# Design review: a minibinder for a cyclic nucleotide-binding domain-containing protein

The target is a cyclic nucleotide-binding domain-containing protein from *Desulfobacter postgatei*, possibly one domain of it.

Target sequence: MLTNLQDLHDFLSRVPLFSSVPADQIQVIAGLFKKEFYHKGDIICRQDEPGDCMYVIRSGTVSVFKEADGEKIFVTELKRGDFFGEISLLLKASRNSTIEASLDVALFWHVMESEKPGSNQVLQFL

Starting binder sequence: PPLSPLKLARMQLAVTLDKFEAAQRDFKAAGGKDPALKRVVDYYGSNFNDLIIAVKKHEKEAQ

Modelled complex:
């Protein structure tokens, strides 16, 4: 189900990541997030590829894999309220793992405009 | 007040530390030999270390 802005606000206010953020700032953050849906088996992030956004899981689950020499090794599963992709966002580094939808997944995601003019504006709200 | 990269990094560090500690407890509770649980410990430990680097990077940029 696509959520309206109030449902997104209510969700974000309850995830641990944003537990210390005032409600009026959650409202601003909710307005900046995009919603995306992935089907079971979809690759959301691929290890060693560039990444400039992070994700928070609204519904469904994803599997975290590490890849080496053509092998894909399961690490853990992430679920509603968990986040991923933040390391590459904050360090401007490639993705450190492969993230695959293990059920149909609804995500909220946010791009950080990189080092270009205006990029800090988005990050300041996040 | 804006949510800066530094504040975001600190918030994510706190959550990741909690998950790292929980993974370590689960690993020890299962006997400290389960390779699947060890991979979870290593995942959150690596993320925790990277977030420490991110905090230090953004502390310097904020000064």
């Amino acid at each position: 189900m696509l959520t309206n802005l109030q449902d997104l606000h209510d969700f974000l206010s309850r995830v641990p990541l944003f537990s210390s953020v005032p409600a009026d700032q959650i409202q601003v953050i909710a307005g900046l997030f995009k919603k995306e849906f992935y089907h079971k088996g979809d690759i959301i992030c691929r290890q060693d590829e560039p990444g400039d956004c992070m994700y928070v899981i609204r519904s469904g689950t994803v599997s975290v894999f590490k890849e080496a020499d053509g092998e894909k090794i399961f690490v853990t599963e992430l679920k509603r309220g968990d986040f991923f992709g933040e390391i590459s966002l904050l360090l401007k580094a490639s993705r450190n793992s492969t993230i695959e939808a293990s059920l149909d997944v609804a995500l909220f995601w946010h791009v950080m405009e990189s080092e270009k003019p205006g990029s800090n504006q988005v990050l300041q709200f996040l | 007040p804006p949510l800066s990269p530094l504040k975001l990094a600190r918030m994510q560090l706190a959550v990741t530390l909690d998950k790292f500690e929980a993974a370590q407890r689960d690993f020890k509770a299962a006997g400290g030999k389960d390779p699947a649980l060890k991979r979870v410990v290593d995942y959150y430990g690596s993320n925790f270390n990277d977030l420490i680097i991110a905090v230090k990077k953004h502390e310097k940029e904020a000064q």

Every structure and every outcome below was computed; none of these binders has been made or tested in a laboratory, so all binding effects are predictions.

## 1. Alanine 9 to lysine

The starting design was the first reference, and this variant made one swap in the binder's first helix: alanine 9 to lysine. It ranked far worse, and the reference stayed as it was. Binder Ala9 had rested against target Leu90, and Lys9 still touched that leucine. Elsewhere, the binder's Pro2 let go of target Gln124, Ala54 lost Leu91, and His58 lost its hydrogen bond to the backbone of Leu90. A likely reason is that a long, charged side chain suits a greasy leucine poorly where a small methyl group had sat.

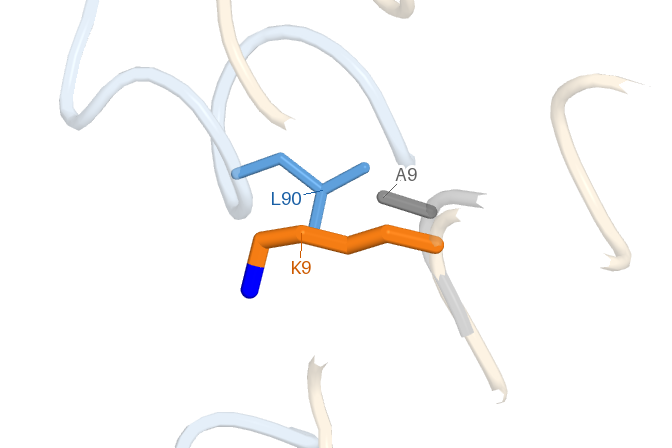
Alanine 9 to lysine, beside target Leu90; the old side chain is gray, the new one orange and the target's residues blue. Throughout, dashed lines are the polar contacts of just the one model drawn; the text follows the consensus of the predictions, so the two can differ.

## 2. Methionine 11 to arginine, with alanine 54 to valine

This variant paired a swap in the first helix, methionine 11 to arginine, with one in the second, alanine 54 to valine. The pair ranked worse, so neither was carried forward. Binder Met11 had lain against target Leu17, Phe18 and Val21. Arg11 kept only Leu17 and added a hydrogen bond to Ser20. Val54 held Ala54's contact with Leu91 and reached Leu90 as well. Charge placed at a largely hydrophobic patch may have cost more than the new hydrogen bond returned, though the two swaps were not separated.

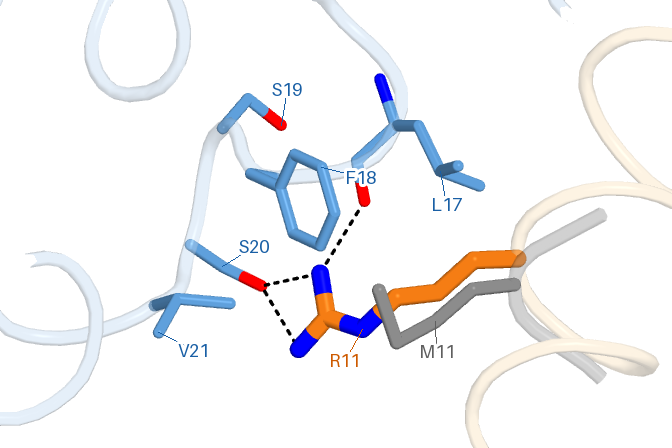
Methionine 11 to arginine, with target Leu17, Phe18, Ser19, Ser20 and Val21.

## 3. Proline 1 to methionine, with arginine 39 to valine

Here the swaps were proline 1 to methionine, at the binder's loose front end, and arginine 39 to valine, in the second helix. The variant ranked worse and the reference was kept. Pro1 had made only faint contact with target Gln25, and Met1 found no lasting partner. Arg39 had lain against Ile73 while its side chain hydrogen-bonded to the backbone of Phe74; Val39 touched Lys66 and Ile73 without that bond. Valine cannot replace arginine's polar contact, which may have mattered, but the whole binder also shifted on the target, so the cause remains uncertain.

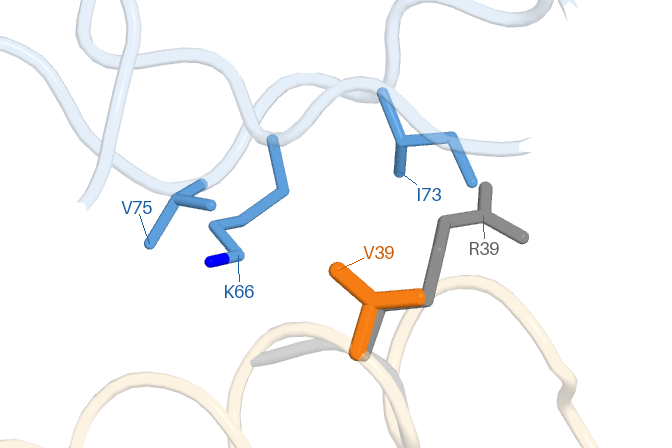
Arginine 39 to valine, with the old binder laid onto the new pose and target Lys66, Ile73 and Val75 shown.

## 4. Leucine 3 to asparagine

A single swap in the loop before the first helix, leucine 3 to asparagine, defined this variant. It ranked about the same as the reference, which was therefore retained. Leu3 had packed against target Phe125 and Leu126, and its backbone had bonded to that of Gln124. Asn3 had no lasting contact with the target. Neighboring binder residues took up new ones: Ser4 touched Leu123 and hydrogen-bonded to its backbone, while Lys7 hydrogen-bonded to Ser20. Those gains may have offset the lost greasy contacts.

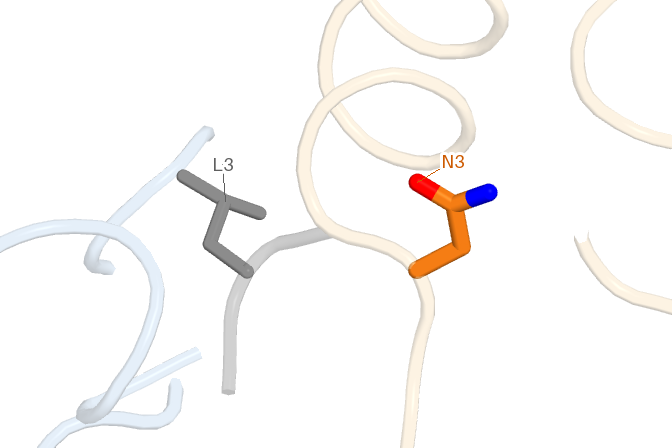
Leucine 3 to asparagine, with the old binder laid onto the new pose; no target residue lies close enough to be drawn.

## 5. Leucine 3 to phenylalanine, with tyrosine 43 to glutamate

Two swaps were made together: leucine 3 to phenylalanine in the front loop, and tyrosine 43 to glutamate in the second helix. The result ranked far worse, leaving the reference in place. In the reference, Leu3 met the target's tail at Gln124, Phe125 and Leu126, while Tyr43 lay across Val64, Val75 and Thr76. The model of the variant was too uncertain for its new contacts to be read. Glutamate's charge is a poor match for two valines, which may have contributed, but the share of each swap is unknown.

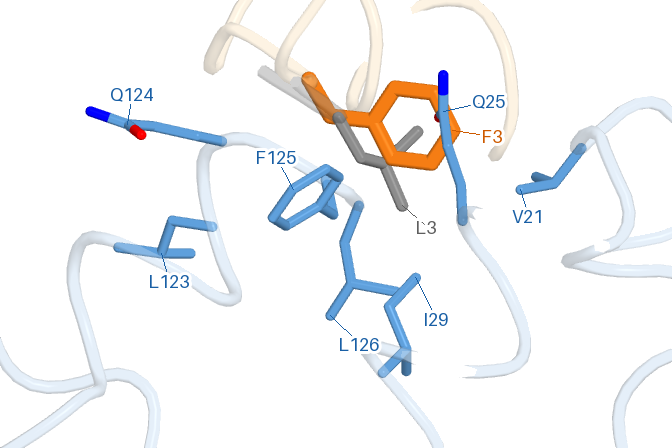
Leucine 3 to phenylalanine, with target Val21, Gln25, Ile29, Leu123, Gln124, Phe125 and Leu126.

## 6. Valine 40 to tyrosine

This variant changed one residue of the second helix, valine 40 to tyrosine. It ranked far worse, and the reference did not change. Both the old valine and the new tyrosine touched target Thr76. Around them, binder Leu3 gained Phe18 and backbone hydrogen bonds with Phe125 and Leu126, whereas Pro2 lost Gln124, Ala9 lost Leu90 and Gln12 lost Phe83. Tyrosine is much bulkier than valine and may have been hard to accommodate, although the contacts alone don't account for so large a drop.

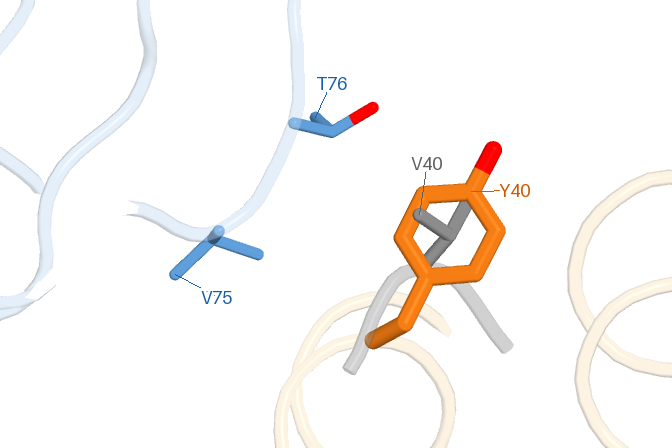
Valine 40 to tyrosine, with target Val75 and Thr76.

## 7. Leucine 3 to lysine, with methionine 11 to glutamine

The swaps here were leucine 3 to lysine in the loop and methionine 11 to glutamine in the first helix. Together they ranked worse, and the reference carried on. Lys3 kept none of Leu3's contacts with target Gln124, Phe125 and Leu126. Gln11 stayed against Leu17 but gave up Phe18 and Val21. Binder Gln12 gained a hydrogen bond to Glu86 while losing Leu17 and Phe83. Polar glutamine is probably a weaker partner than methionine for that hydrophobic patch, though the lysine may share the blame.

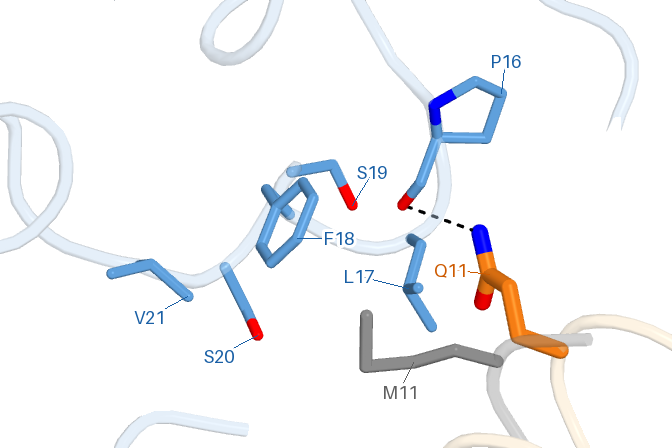
Methionine 11 to glutamine, with target Pro16, Leu17, Phe18, Ser19, Ser20 and Val21.

## 8. Proline 1 to tyrosine, with tyrosine 43 to leucine

Proline 1 to tyrosine, at the front end, was combined with tyrosine 43 to leucine in the second helix. This variant ranked worse and was set aside. Tyr1 only grazed target Gln124, Phe125 and Leu126. Leu43 kept Tyr43's contacts with Val64 and Val75 but lost Thr76. Leucine is greasy enough for the valines, yet smaller than tyrosine and without its hydroxyl group, so it may have covered this strand surface less well. The pairing leaves that unproven.

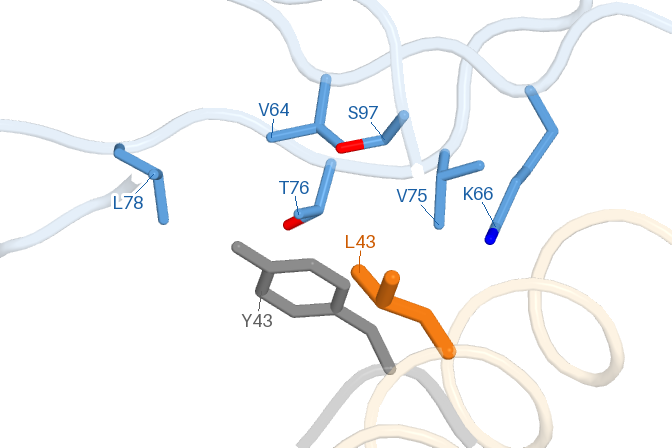
Tyrosine 43 to leucine, with target Val64, Lys66, Val75, Thr76, Leu78 and Ser97.

## 9. Methionine 11 to leucine, with glutamate 61 to alanine

This variant joined methionine 11 to leucine, in the first helix, with glutamate 61 to alanine, near the end of the second. It ranked better and became the new reference, both swaps included. Leu11 kept target Phe18 and Val21 but no longer touched Leu17. Residue 61 had no lasting contact with the target before or after. Binder Leu3 now packed against Phe18 and Ile29. Leucine keeps position 11 hydrophobic, which plausibly helped, but the variant cannot show how much came from the change at 61.

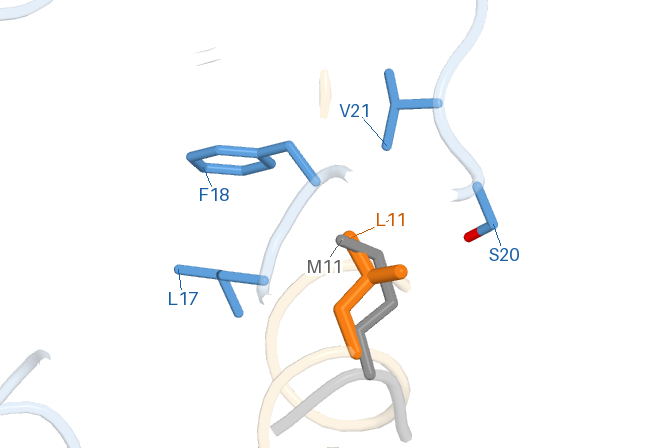
Methionine 11 to leucine, with target Leu17, Phe18, Ser20 and Val21.

## 10. Tyrosine 44 to tryptophan

Against the updated reference, one swap was made in the second helix: tyrosine 44 to tryptophan. The two ranked about the same, and the reference was kept. Tyr44 had only skimmed target Thr76 and Leu78, while Trp44 settled firmly against Leu78. Other binder residues gained contacts too, Leu8 with Leu90, Val15 with Leu17 and Asn47 with Ile87, but Ala54 lost Leu90. The larger aromatic ring probably explains the firmer touch on Leu78; why the extra contacts brought no net gain is not clear from the model.

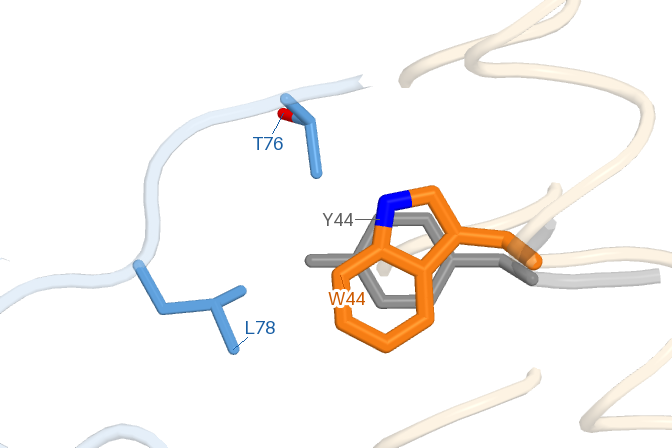
Tyrosine 44 to tryptophan, with target Thr76 and Leu78.

## 11. Leucine 51 to phenylalanine

The only swap was leucine 51 to phenylalanine, in the second helix. It ranked far worse, so the reference stood. Leu51 had touched target Ile87 alone, while Phe51 reached Glu86, Ile87 and Leu90. Meanwhile binder Gln12 lost Leu17 and Phe83, and Leu3 exchanged Ile29 for Leu17. More local contact did not mean a better rank. The bulkier ring may have crowded its surroundings, but that is a guess the contacts cannot confirm.

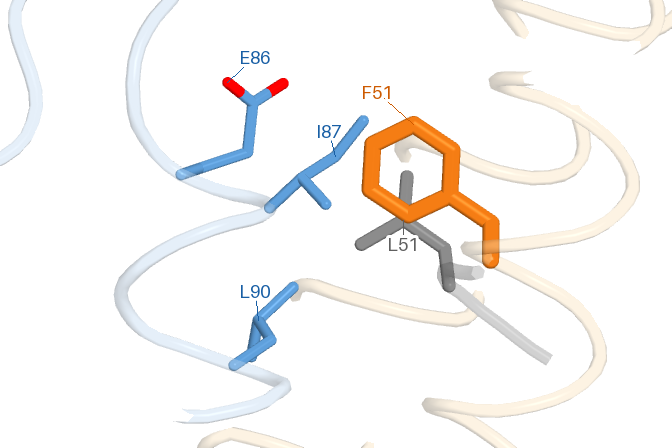
Leucine 51 to phenylalanine, with target Glu86, Ile87 and Leu90.

## 12. Glutamine 12 to alanine

One residue of the first helix changed in this variant, glutamine 12 to alanine. It ranked better, and it replaced the reference. Gln12 had touched target Leu17, Phe83 and Glu86; Ala12 kept only Phe83. At the same time, the binder's neighboring Leu8 gained contact with Leu90. A small, nonpolar alanine may sit more comfortably beside phenylalanine than a polar glutamine does. Since this swap was made alone, the improvement can be credited to it.

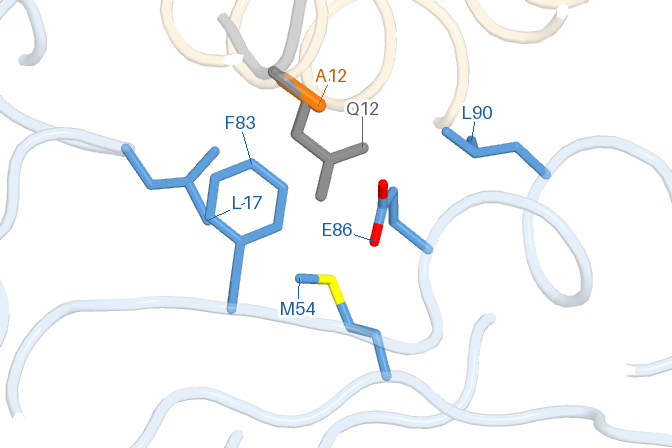
Glutamine 12 to alanine, with target Leu17, Met54, Phe83, Glu86 and Leu90.

## 13. Leucine 8 to proline, with leucine 51 to isoleucine

Leucine 8 to proline in the first helix was joined by leucine 51 to isoleucine in the second. The variant ranked far worse, and nothing was carried forward. Leu8 had been wedged among target Leu17, Met54, Leu90 and Met112. Pro8 met Leu123 and Leu126 instead, while Ile51 kept Leu51's contact with Ile87. Losing leucine's larger hydrophobic side chain from that greasy cluster is a likely cause, but isoleucine's part was not tested separately.

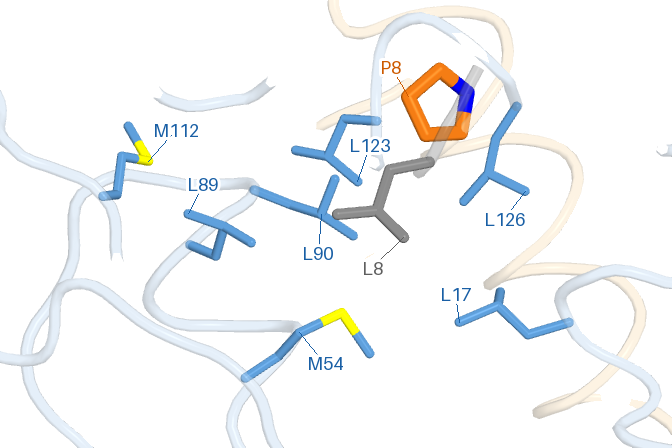
Leucine 8 to proline, with target Leu17, Met54, Leu89, Leu90, Met112, Leu123 and Leu126.

## 14. Leucine 3 to asparagine, with leucine 51 to tyrosine

This variant returned to the front loop with leucine 3 to asparagine and added leucine 51 to tyrosine in the second helix. It ranked far worse; the reference remained. Asn3 lost Leu3's packing on target Phe18 and Ile29. Tyr51 kept Ile87, added Glu86 and Leu90, and formed a hydrogen bond to Glu86. As the extra contacts did not help, tyrosine's bulk may be a burden here, though the loss at position 3 could also have counted.

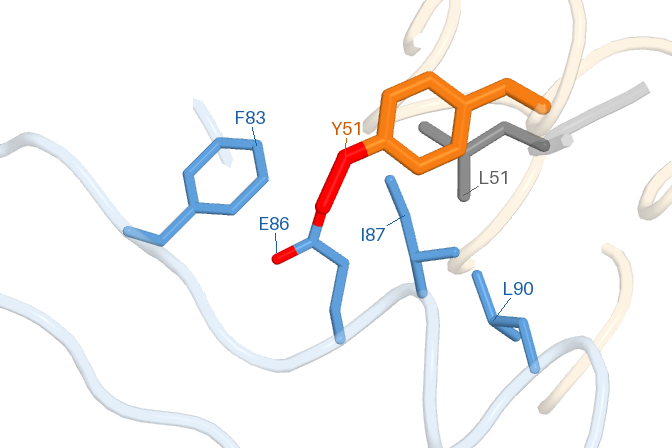
Leucine 51 to tyrosine, with target Phe83, Glu86, Ile87 and Leu90.

## 15. Alanine 9 to leucine, with leucine 51 to asparagine

The two swaps were alanine 9 to leucine in the first helix and leucine 51 to asparagine in the second. Their combination ranked far worse and was dropped. Leu9 still touched target Leu90, as Ala9 had, and Asn51 still touched Ile87. Binder Leu8, however, lost its hold on Leu90. Leucine at 9 is larger than alanine and may have disturbed its neighbor, while asparagine is a more polar partner for Ile87; the variant cannot tell these apart.

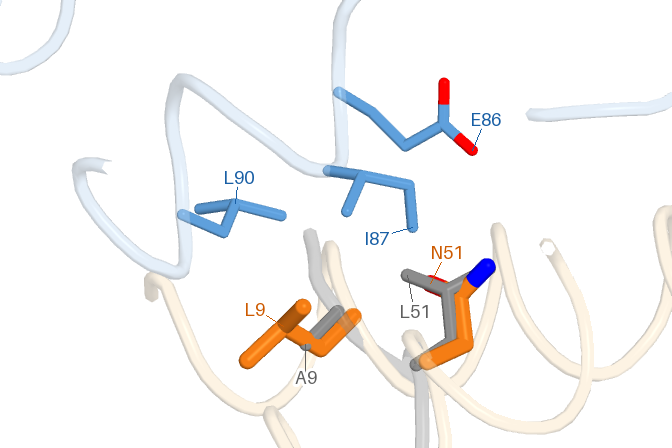
Alanine 9 to leucine and leucine 51 to asparagine, with target Glu86, Ile87 and Leu90.

## 16. Alanine 9 to methionine, with alanine 54 to valine

Alanine 9 to methionine, in the first helix, came together with alanine 54 to valine in the second. The variant ranked far worse, and the reference was unchanged. Met9 remained against target Leu90 and Val54 against Leu91, so both positions kept their partners. The losses were nearby: binder Leu8 let go of Met54 and Leu90, and Pro5 of Met112. Added bulk at 9 may have pushed this packing apart, although valine 54 cannot be excluded.

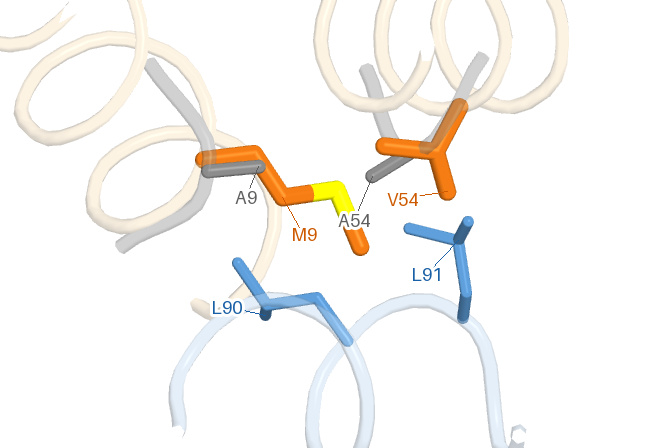
Alanine 9 to methionine and alanine 54 to valine, with target Leu90 and Leu91.

## The overall best design

The best design was the reference set by glutamine 12 to alanine. It also carries methionine 11 to leucine and glutamate 61 to alanine, and it ranked far better than the starting design.

Final binder sequence: PPLSPLKLARLALAVTLDKFEAAQRDFKAAGGKDPALKRVVDYYGSNFNDLIIAVKKHEKAAQ

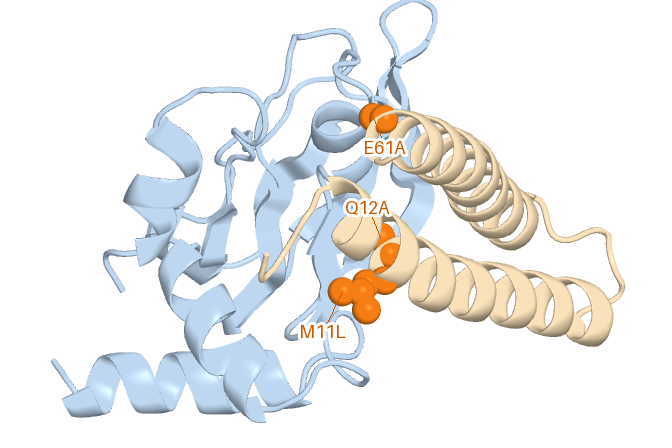
The whole final complex, with the target pale blue, the binder pale orange and the side chains that differ from the start as orange spheres.

## What this target wants from a binder

The predictions favor a first helix with a greasy, closely fitted face. Position 8 appears to need a leucine among target Leu17, Met54, Leu90 and Met112, though proline was tried only alongside another swap. Position 9 favors small alanine against Leu90: lysine alone ranked far worse, as did the pairs containing leucine or methionine. At 11, leucine suits Phe18 and Val21, while the pairs with arginine or glutamine there ranked worse. At 12, alanine beside Phe83 has the clearest support.

On the second helix, leucine 51 is best left alone. Phenylalanine by itself ranked far worse, as did pairs containing isoleucine, tyrosine or asparagine, even though all four kept Ile87. Valine 40 should not become tyrosine. Tyrosine 43 looks well matched to Val64, Val75 and Thr76, and arginine 39 to Ile73 and the backbone of Phe74, but both were changed only in pairs. Position 44 tolerates tyrosine or tryptophan.

The final model also keeps a salt bridge from binder Lys19 to target Asp82 and hydrogen bonds from Asn47 to Asn96 and from His58 to the backbone of Leu90. None of these three residues was varied, so keeping them is a precaution. The front loop seems more forgiving: asparagine at 3 made little difference in the starting design, though it was not retested alone later.

Above all, avoid charge or extra bulk against Leu90 at position 9, and don't judge a swap by added contacts alone. Several variants gained contacts and still ranked no better, or far worse.